# Substitutions in an antibody Fv against an ATP synthase delta/epsilon domain

The surface this antibody covers is a patch of strands and loops, where hydrophobic side chains lie among acidic and basic ones. It belongs to an ATP synthase F1 complex delta/epsilon subunit N-terminal domain-containing protein from unclassified Candidatus Omnitrophota. All structures and outcomes here are computed predictions of the interface, not measurements.

Target sequence: MPIINIISIHKVIYKGRAESIILPGDTGVFEVMAFHKNIMSRLLRGNIEVDGTHFPIARGVVKVEGNTVTAVVEEE

Starting Fv: VH: EVKLVESGGGLVKPGGSLKLSCAASGFTFSDYYMSWVRQTPEKRLEWVATIFRRGSTIYSLDSVKGRFTFFRDNARNTLYLQMSSLRSEDTAMYFCSRSNIIHSLEYWGQGTLVTVSS VL: DVLMTQTPLSLPVGLGDQASISCRSSQSLDEDDGIYTVEWYLQKPGQSPKLLIYKISDRFSGVPDRFSGSGSGTDFTLKISRVEAEDLGVYYCFQVGVYINTFGGGTKLEIK

Computed backbone of the complex, before any changes:
Amino acid sequence: MPIINIISIHKVIYKGRAESIILPGDTGVFEVMAFHKNIMSRLLRGNIEVDGTHFPIARGVVKVEGNTVTAVVEEE
Amino acid sequence: EVKLVESGGGLVKPGGSLKLSCAASGFTFSDYYMSWVRQTPEKRLEWVATIFRRGSTIYSLDSVKGRFTFFRDNARNTLYLQMSSLRSEDTAMYFCSRSNIIHSLEYWGQGTLVTVSS
Amino acid sequence: DVLMTQTPLSLPVGLGDQASISCRSSQSLDEDDGIYTVEWYLQKPGQSPKLLIYKISDRFSGVPDRFSGSGSGTDFTLKISRVEAEDLGVYYCFQVGVYINTFGGGTKLEIK
């Protein structure tokens, strides 16, 4: 069960558990579910989608490590 | 246009069982979390459970764990609550509600009454 | 579990008056990660509850701007700037946590 943490320089935008996190990566859109491999990726303009809820971003970076997804973003 | 209709309530003795249903229409059911909330005769509201979109992740009150089973059928746009080992303190109006990660209880049905009395 | 204590239990007001309802949490909801939040619900007589305020201060769709929410730490407030007859009912605060969510005990708004 992934934990998603979406952060900007001003605030925590969202933190919680999710079944599916879809991210606008620089090499393509990708989905994180349970047991995803560890990665780091730049995030492009688009939406972070957490179980169907969209968080629009201008840019950012994401780290997937263990069961935790941490995205540091600039909001749209 | 969002519509939620609960059913299956009734009078049951302590230790009994009851299955509640919530029929959903007017939205894409599988895109949303669903929740159960109950209101006691004293008008207290209690959040009972939230069921994630695929139905495999469920958070619920500790007091109902092991007695209540929550599940959803996305093909039939229906949310279910199977209750067992019912106690008098489970007497309440049971509501279903549409949820997402931002709005906990966006739209509510009209409720179905469960009375547990000897 | 986080307990939410609402005051007052009953709030008689005149039409057009400001109303203020308080909700206090048993532990601080100010965390660096922003997981915890507060919502407000109104149950009008004979109706199901309806969402008014989410994320402490954001109005849900269709909620008049005379409703406002505020607060931090353990203290949260719902204000109604000009009470109308349609505002009668019971107001509930709702704490949203990581695993468990809890309602306050309710505040009945009545016209004096």
């Amino acid at each position: 069960m992934p934990i998603i943490n979406i952060i900007s320089i001003h605030k925590v935008i969202y933190k919680g558990r999710a079944e599916s996190i879809i991210l606008p990566g620089d090499t393509g859109v990708f989905e994180v579910m349970a047991f995803h491999k560890n990665i780091m990726s730049r995030l492009l303009r688009g939406n972070i989608e957490v179980d169907g809820t969209h968080f629009p971003i201008a840019r950012g970076v994401v780290k997937v490590e263990g069961n935790t997804v941490t995205a540091v973003v600039e909001e749209e | 246009e969002v519509k939620l209709v609960e059913s299956g309530g009734g009078l049951v003795k302590p230790g009994g069982s009851l299955k509640l249903s919530c029929a959903a229409s007017g939205f894409t059911f599988s895109d949303y979390y669903m929740s159960w909330v109950r209101q006691t005769p004293e008008k207290r509201l209690e959040w009972v459970a939230t069921i994630f979109r695929r139905g495999s992740t469920i958070y619920s009150l500790d007091s109902v764990k092991g007695r209540f089973t929550f599940f959803r059928d996305n093909a039939r746009n229906t949310l279910y609550l199977q209750m067992s080992s019912l106690r008098s303190e489970d007497t309440a109006m049971y509501f279903c509600s549409r949820s997402n990660i931002i709005h906990s209880l966006e739209y509510w049905g009209q409720g179905t009454l469960v009375t547990v009395s000897s | 579990d986080v307990l939410m204590t609402q005051t007052p239990l009953s709030l008689p007001v005149g039409l057009g008056d400001q109303a203020s309802i308080s909700c206090r949490s048993s532990q601080s909801l100010d965390e660096d990660d922003g997981i915890y939040t507060v919502e407000w619900y109104l149950q009008k007589p004979g109706q199901s509850p309806k969402l008014l305020i989410y994320k402490i201060s954001d109005r849900f769709s269709g909620v008049p701007d005379r409703f406002s929410g505020s607060g931090s730490g353990t203290d949260f407030t719902l204000k109604i700037s000009r009470v109308e007859a349609e505002d009668l009912g019971v107001y509930y605060c709702f704490q949203v946590g990581v695993y468990i969510n809890t309602f306050g005990g309710g505040t009945k708004l009545e016209i004096k």

Numbering is sequential along each chain rather than by an antibody scheme. Binder residues are marked heavy or light; all others are the target's. Each variant is made from, and compared with, the parent: the best design so far.

## Light D32I and D33E

Would a variant with light D32I and D33E be expected to outbind the parent? Probably not; they would be even. Light Asp33 forms a salt bridge with Lys15, whereas glutamate only grazes it. Light position 32 loses its faint touch on Val12, and light Ile35 gains contact with Tyr14. The bridge seems dispensable here.

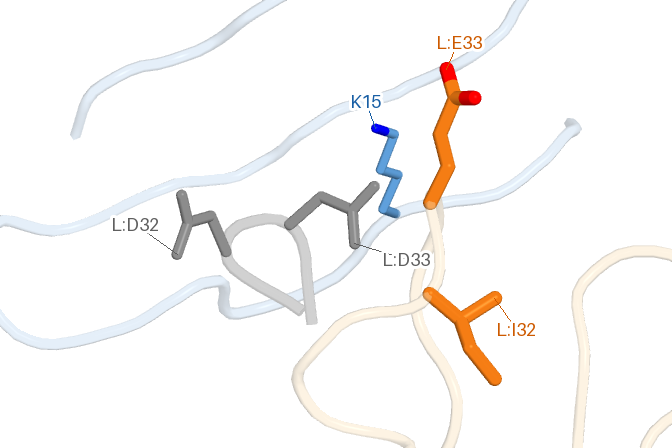
Light D32I and D33E near Lys15, with old side chains gray, new ones orange and target residues blue. The close-ups each come from a single predicted structure, whose polar contacts are dashed; the description keeps to bonds found in a majority of the models.

## Heavy I101P and I102T

What is the expected affinity change with heavy I101P and I102T? A large decrease, with no reliable binding pose. In the parent's CDR-H3, heavy Ile101 rests against Tyr14, Val50, Thr53 and Phe55, and heavy Ile102 against Thr53. Changing both may disturb this largely hydrophobic contact, but neither substitution can be blamed individually.

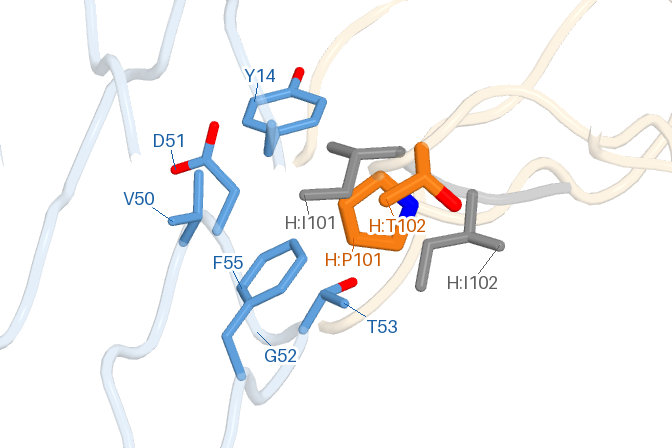
Heavy I101P and I102T overlaid on the parent's pose near Tyr14, Val50, Thr53 and Phe55.

## Heavy S56K, I101A and I102S

Do heavy S56K, I101A and I102S do anything to predicted binding? Yes, they weaken it greatly, leaving the complex uncertain. Alanine and serine offer much less hydrophobic surface than the isoleucines, while lysine replaces the heavy Ser56 hydroxyl, in a residue that hydrogen-bonds to Glu19. Either change could contribute.

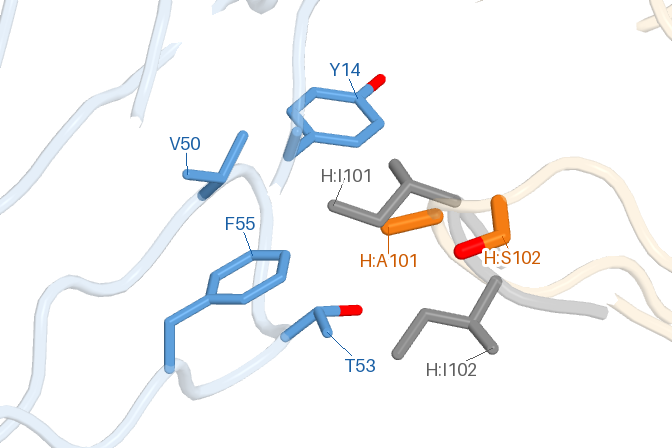
Heavy I101A and I102S overlaid on the parent's pose beside Tyr14, Val50, Thr53 and Phe55.

## Heavy Y33D, light D33Y and G34S

Should heavy Y33D with light D33Y and G34S count as a predicted gain in binding? No, it is a steep loss, and no dependable pose emerges. Heavy Tyr33 lies against Asp51 and hydrogen-bonds to it, so aspartate there could bring like charges together. The light substitutions also remove the Lys15 bridge and enlarge a glycine near Val12.

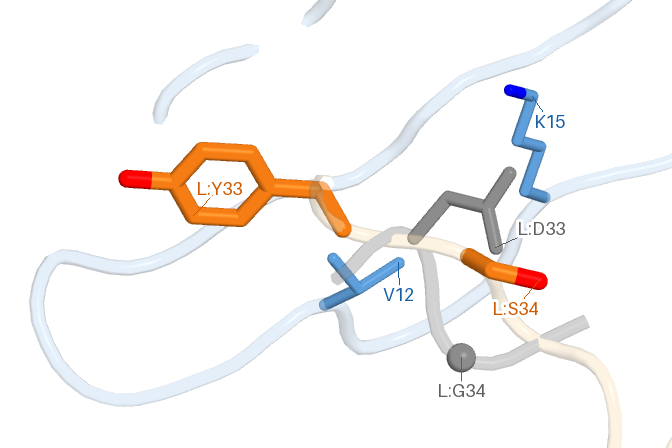
Light D33Y and G34S with Val12 and Lys15.

## Heavy R53E and G55R

If built, would a variant with heavy R53E and G55R bind better than the parent? It is predicted to fall far short, with its placement unresolved. Heavy Arg53 holds Asp51 through a salt bridge and a hydrogen bond to its backbone; glutamate would likely repel it. Arginine at heavy 55 may also crowd the loop beside Glu19.

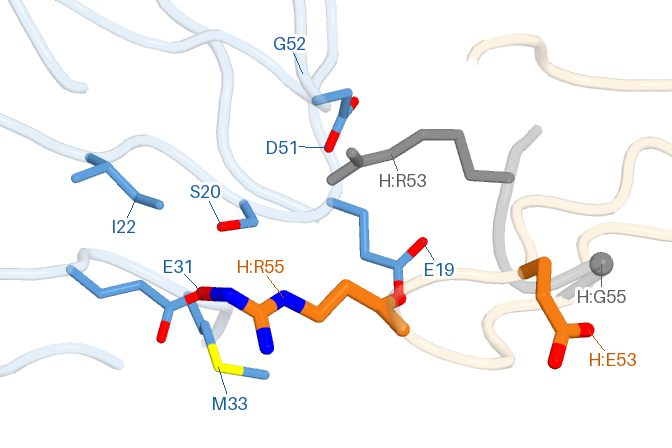
Heavy R53E and G55R near Glu19 and Asp51.

## Heavy R54K and T57R

How is affinity expected to change with heavy R54K and T57R? It drops sharply, and no trustworthy pose is found. Heavy Arg54 bonds to Glu19 through its backbone, while heavy Thr57 hydrogen-bonds to Glu19 and touches Met1. Adding positive charge near a glutamate sounds attractive, but a long arginine may not fit in threonine's place.

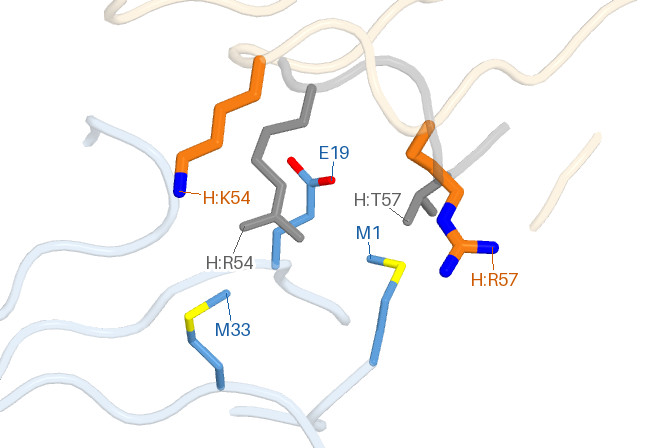
Heavy R54K and T57R beside Met1, Glu19 and Met33.

## Heavy R54E and T57N

Do heavy R54E and T57N affect modelled binding at all? Not really; they are neutral. Heavy Asn57 keeps threonine's contacts, though heavy Glu54 only brushes Glu19. Heavy Tyr59 takes over from light Tyr99 in hydrogen-bonding to Arg17, and light Tyr36 reaches Lys15. Positive charge at heavy 54 appears unnecessary.

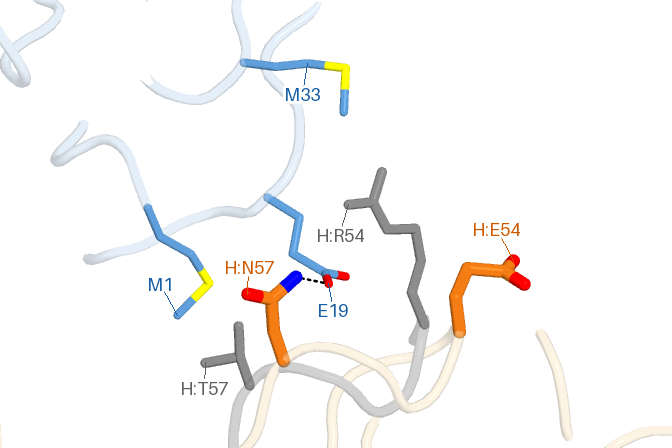
Heavy R54E and T57N near Met1, Glu19 and Met33.

## Heavy I58A and light Y99D

Are heavy I58A and light Y99D predicted to gain binding? Yes, and this variant becomes the parent. In CDR-L3, light Asp99 replaces tyrosine's hydrogen bond to Arg17 with a salt bridge. Heavy 58 has no lasting contact before or after, so charge pairing is the likelier cause, though it is not isolated.

Heavy Phe52 also reaches Arg17, and light Tyr36 meets Tyr14 and bonds to the Ile13 backbone. The heavy Arg53 salt bridge and heavy Thr57 hydrogen bond are lost.

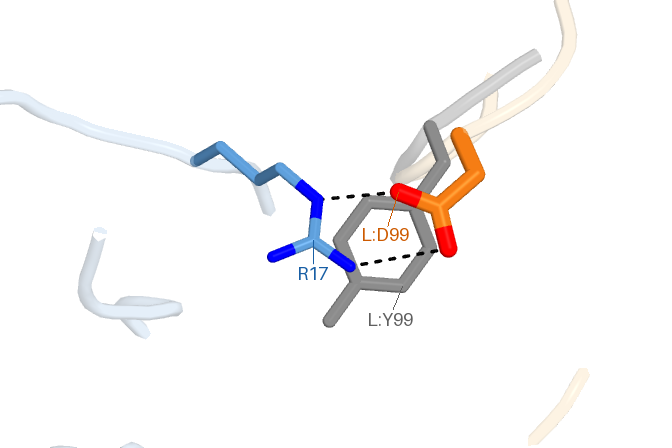
Light Y99D beside Arg17, with the old binder overlaid on the new pose.

## Heavy F52L and light D99Y

Would a variant with heavy F52L and light D99Y be expected to beat the parent? Probably not; it would fall short. Heavy Leu52 keeps Met1 and Glu19 but loses phenylalanine's reach to Arg17 and Ala18. Light Tyr99 touches Arg17 without a salt bridge, and light Tyr36 lets go of Ile13's backbone, Tyr14 and Lys15. Both substitutions seem to loosen the hold on Arg17.

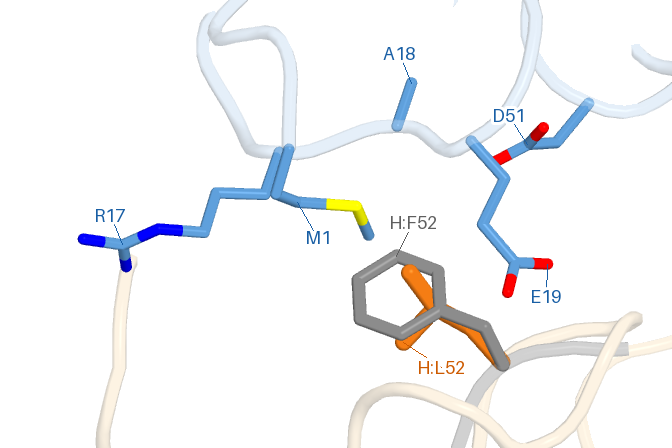
Heavy F52L with Met1, Arg17, Ala18 and Glu19.

## Heavy Y33K and R54M, light Y36M

What affinity change is expected from heavy Y33K and R54M with light Y36M? An increase, so all three carry forward. Heavy Met54 keeps the backbone bond to Glu19 and adds contact with Met33. Heavy Gly55 and Ser56 gain backbone bonds to Glu19, and the serine touches Met1.

Meanwhile, heavy Lys33 gives up the Asp51 hydrogen bond, light Met36 loses hold of Ile13 through Lys15, and light Val98 leaves Ile3. A closer fit of CDR-H2 around Glu19 may outweigh these losses.

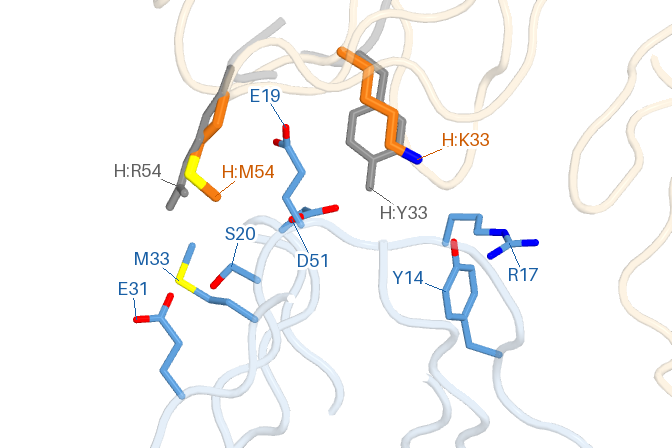
Heavy Y33K and R54M near Glu19, Met33 and Asp51.

## Heavy R53H and M54V

Do heavy R53H and M54V alter predicted binding? Yes, they weaken it severely, and the pose becomes doubtful. Heavy Arg53 links Glu19 with Asp51, while heavy Met54 lies on Glu19 and Met33. Histidine may be too short to reach, and branched valine could disturb the loop.

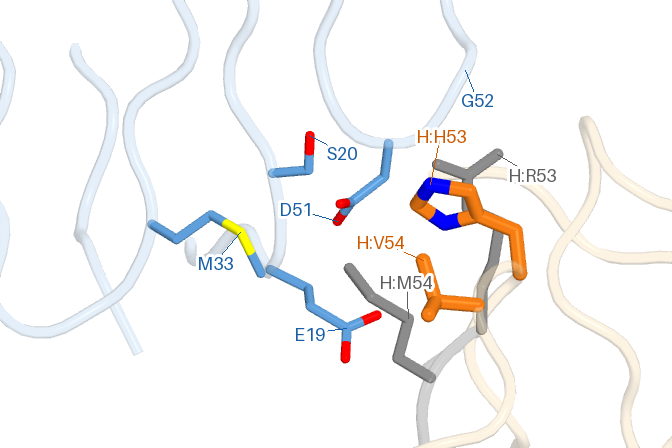
Heavy R53H and M54V near Glu19, Met33 and Asp51.

## Heavy F52L and Y59F

Should heavy F52L with Y59F be considered a predicted binding gain? No, it loses heavily and yields no convincing complex. Heavy Phe52 covers Met1, Arg17 and Glu19, whereas heavy Tyr59 merely skims Arg17. Leucine has accompanied a loss before, suggesting the aromatic ring matters, although the missing hydroxyl could contribute.

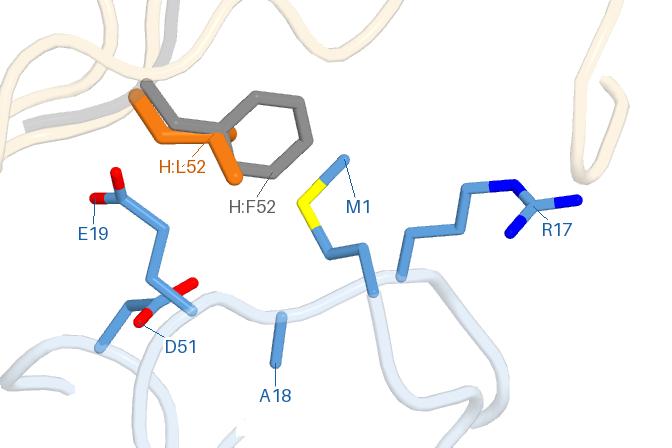
Heavy F52L beside Met1, Arg17, Ala18 and Glu19.

## Heavy A58F, Y59V and I101L

If made, would a variant with heavy A58F, Y59V and I101L outbind the parent? It is predicted to fall far short. Heavy Leu101 keeps isoleucine's partners and adds Phe55. Heavy positions 58 and 59 lose faint contacts around Arg17, and heavy Ser56 no longer nestles against Met1 and Glu19, though heavy Thr57 reaches Met1. These shifts do not readily explain so large a drop.

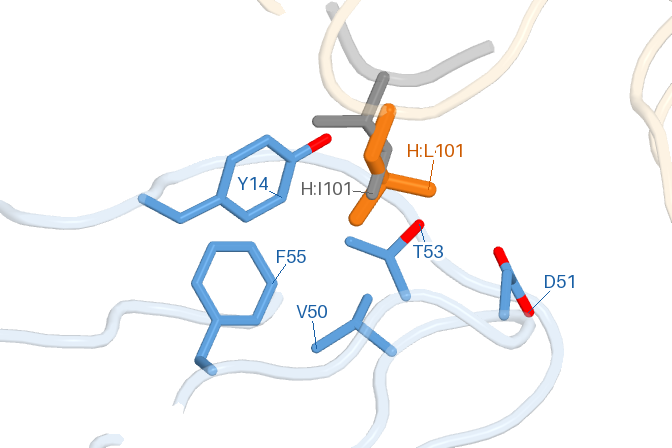
Heavy I101L with Tyr14, Val50, Thr53 and Phe55.

## Heavy I101P and light M36Y

What should heavy I101P and light M36Y do to expected affinity? Raise it, making this the new parent. Heavy Pro101 retains Tyr14, Val50 and Thr53 and adds Phe55. Unlike methionine, light Tyr36 lies along Val12 through Lys15 and bonds to the Ile13 backbone; light Val98 also regains Ile3.

The substitutions share the credit. Proline's earlier poor showing may reflect the accompanying heavy I102T or the different parent.

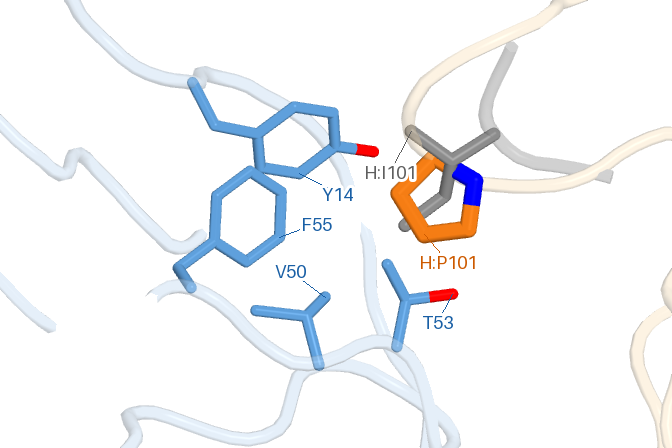
Heavy I101P beside Tyr14, Val50, Thr53 and Phe55.

## Heavy P101Y and light D99S

Do heavy P101Y and light D99S make any difference to modelled binding? Yes, it becomes much weaker, with no reliable placement. Serine cannot form light Asp99's salt bridge to Arg17, and tyrosine may be too bulky for the patch that heavy Pro101 occupies.

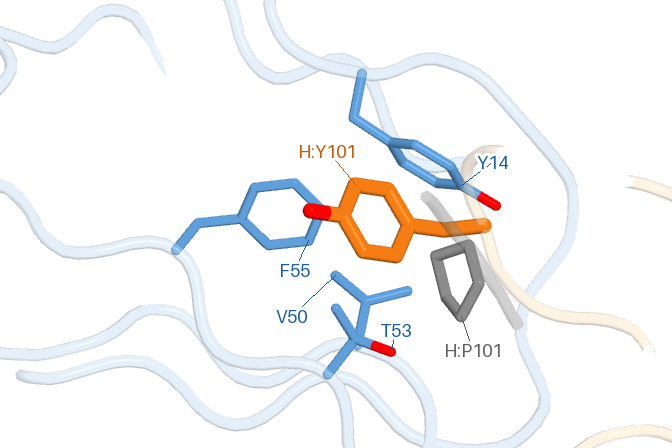
Heavy P101Y near Tyr14, Val50, Thr53 and Phe55.

## Heavy F52S and R53Q, light D99T

Do heavy F52S and R53Q with light D99T amount to a predicted gain? No, the loss is large and the pose uncertain. The variant removes the ring covering Met1, Arg17 and Glu19, the arginine reaching Asp51, and the charge paired with Arg17. Small or neutral polar replacements probably cannot fill those roles.

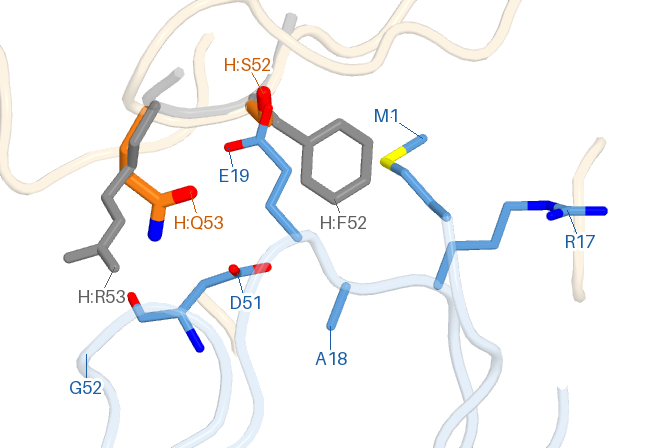
Heavy F52S and R53Q overlaid on the parent's pose near Met1, Arg17, Glu19 and Asp51.

## Heavy K33Y and T57I

Would a variant with heavy K33Y and T57I be expected to outbind the parent? Most likely, yes, and both carry forward. Heavy Lys33 only grazes Tyr14, whereas tyrosine again rests on Asp51 and hydrogen-bonds to it. Heavy 57 just brushes Met1 either way, so tyrosine is the more plausible contributor.

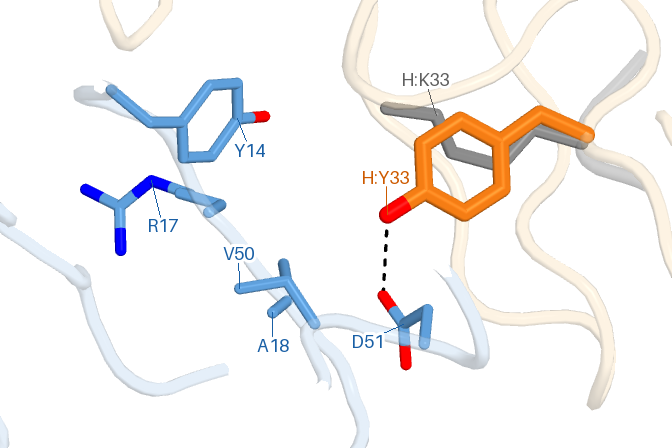
Heavy K33Y near Tyr14, Val50 and Asp51.

## Heavy D31Y, R53W and G55K

What is the expected affinity change with heavy D31Y, R53W and G55K? A large decrease, with no credible pose. Heavy Asp31 has only slight contact with Asp51, but heavy Arg53 bonds to its backbone, and tryptophan may not fit there. Lysine could also distort the loop where heavy Gly55 bonds to Glu19.

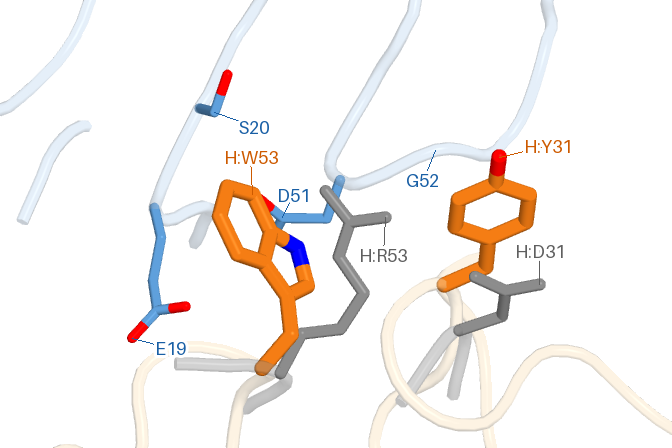
Heavy D31Y and R53W near Glu19 and Asp51.

## What the predictions favor

The best design is the parent produced by heavy K33Y and T57I. It has a confidently modelled interface and is predicted to bind far better than the start, from which it differs by heavy R54M, T57I, I58A and I101P and light Y99D.

Final Fv: VH: EVKLVESGGGLVKPGGSLKLSCAASGFTFSDYYMSWVRQTPEKRLEWVATIFRMGSIAYSLDSVKGRFTFFRDNARNTLYLQMSSLRSEDTAMYFCSRSNPIHSLEYWGQGTLVTVSS VL: DVLMTQTPLSLPVGLGDQASISCRSSQSLDEDDGIYTVEWYLQKPGQSPKLLIYKISDRFSGVPDRFSGSGSGTDFTLKISRVEAEDLGVYYCFQVGVDINTFGGGTKLEIK

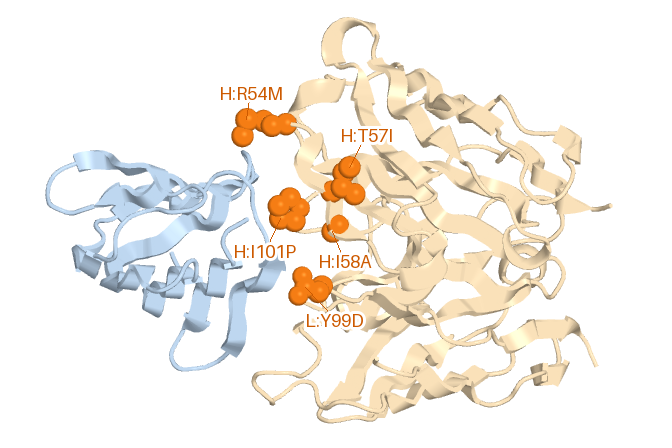
The final complex, with the target pale blue, the binder pale orange and side chains that differ from the start as orange spheres.

Around Glu19, the predictions favor backbone hydrogen bonds from heavy positions 53 to 56, here Arg, Met, Gly and Ser, with aromatic heavy Phe52 covering Met1 and Arg17. Asp51 suits heavy Tyr33 and Arg53, while Arg17 suits an acidic partner at light 99.

The patch of Tyr14, Val50, Thr53 and Phe55 favors moderately sized nonpolar side chains, here heavy Pro101 and Ile102. Light Tyr36 offers a ring along Val12 through Lys15 and a hydrogen bond to the Ile13 backbone.

The predictions discourage acidic residues facing Asp51, long basic side chains at heavy 55 to 57, and tyrosine at heavy 101. They also discourage giving up heavy Phe52, Arg53 or Ile102, or light Asp99. Because every variant combines substitutions, these preferences remain inferences.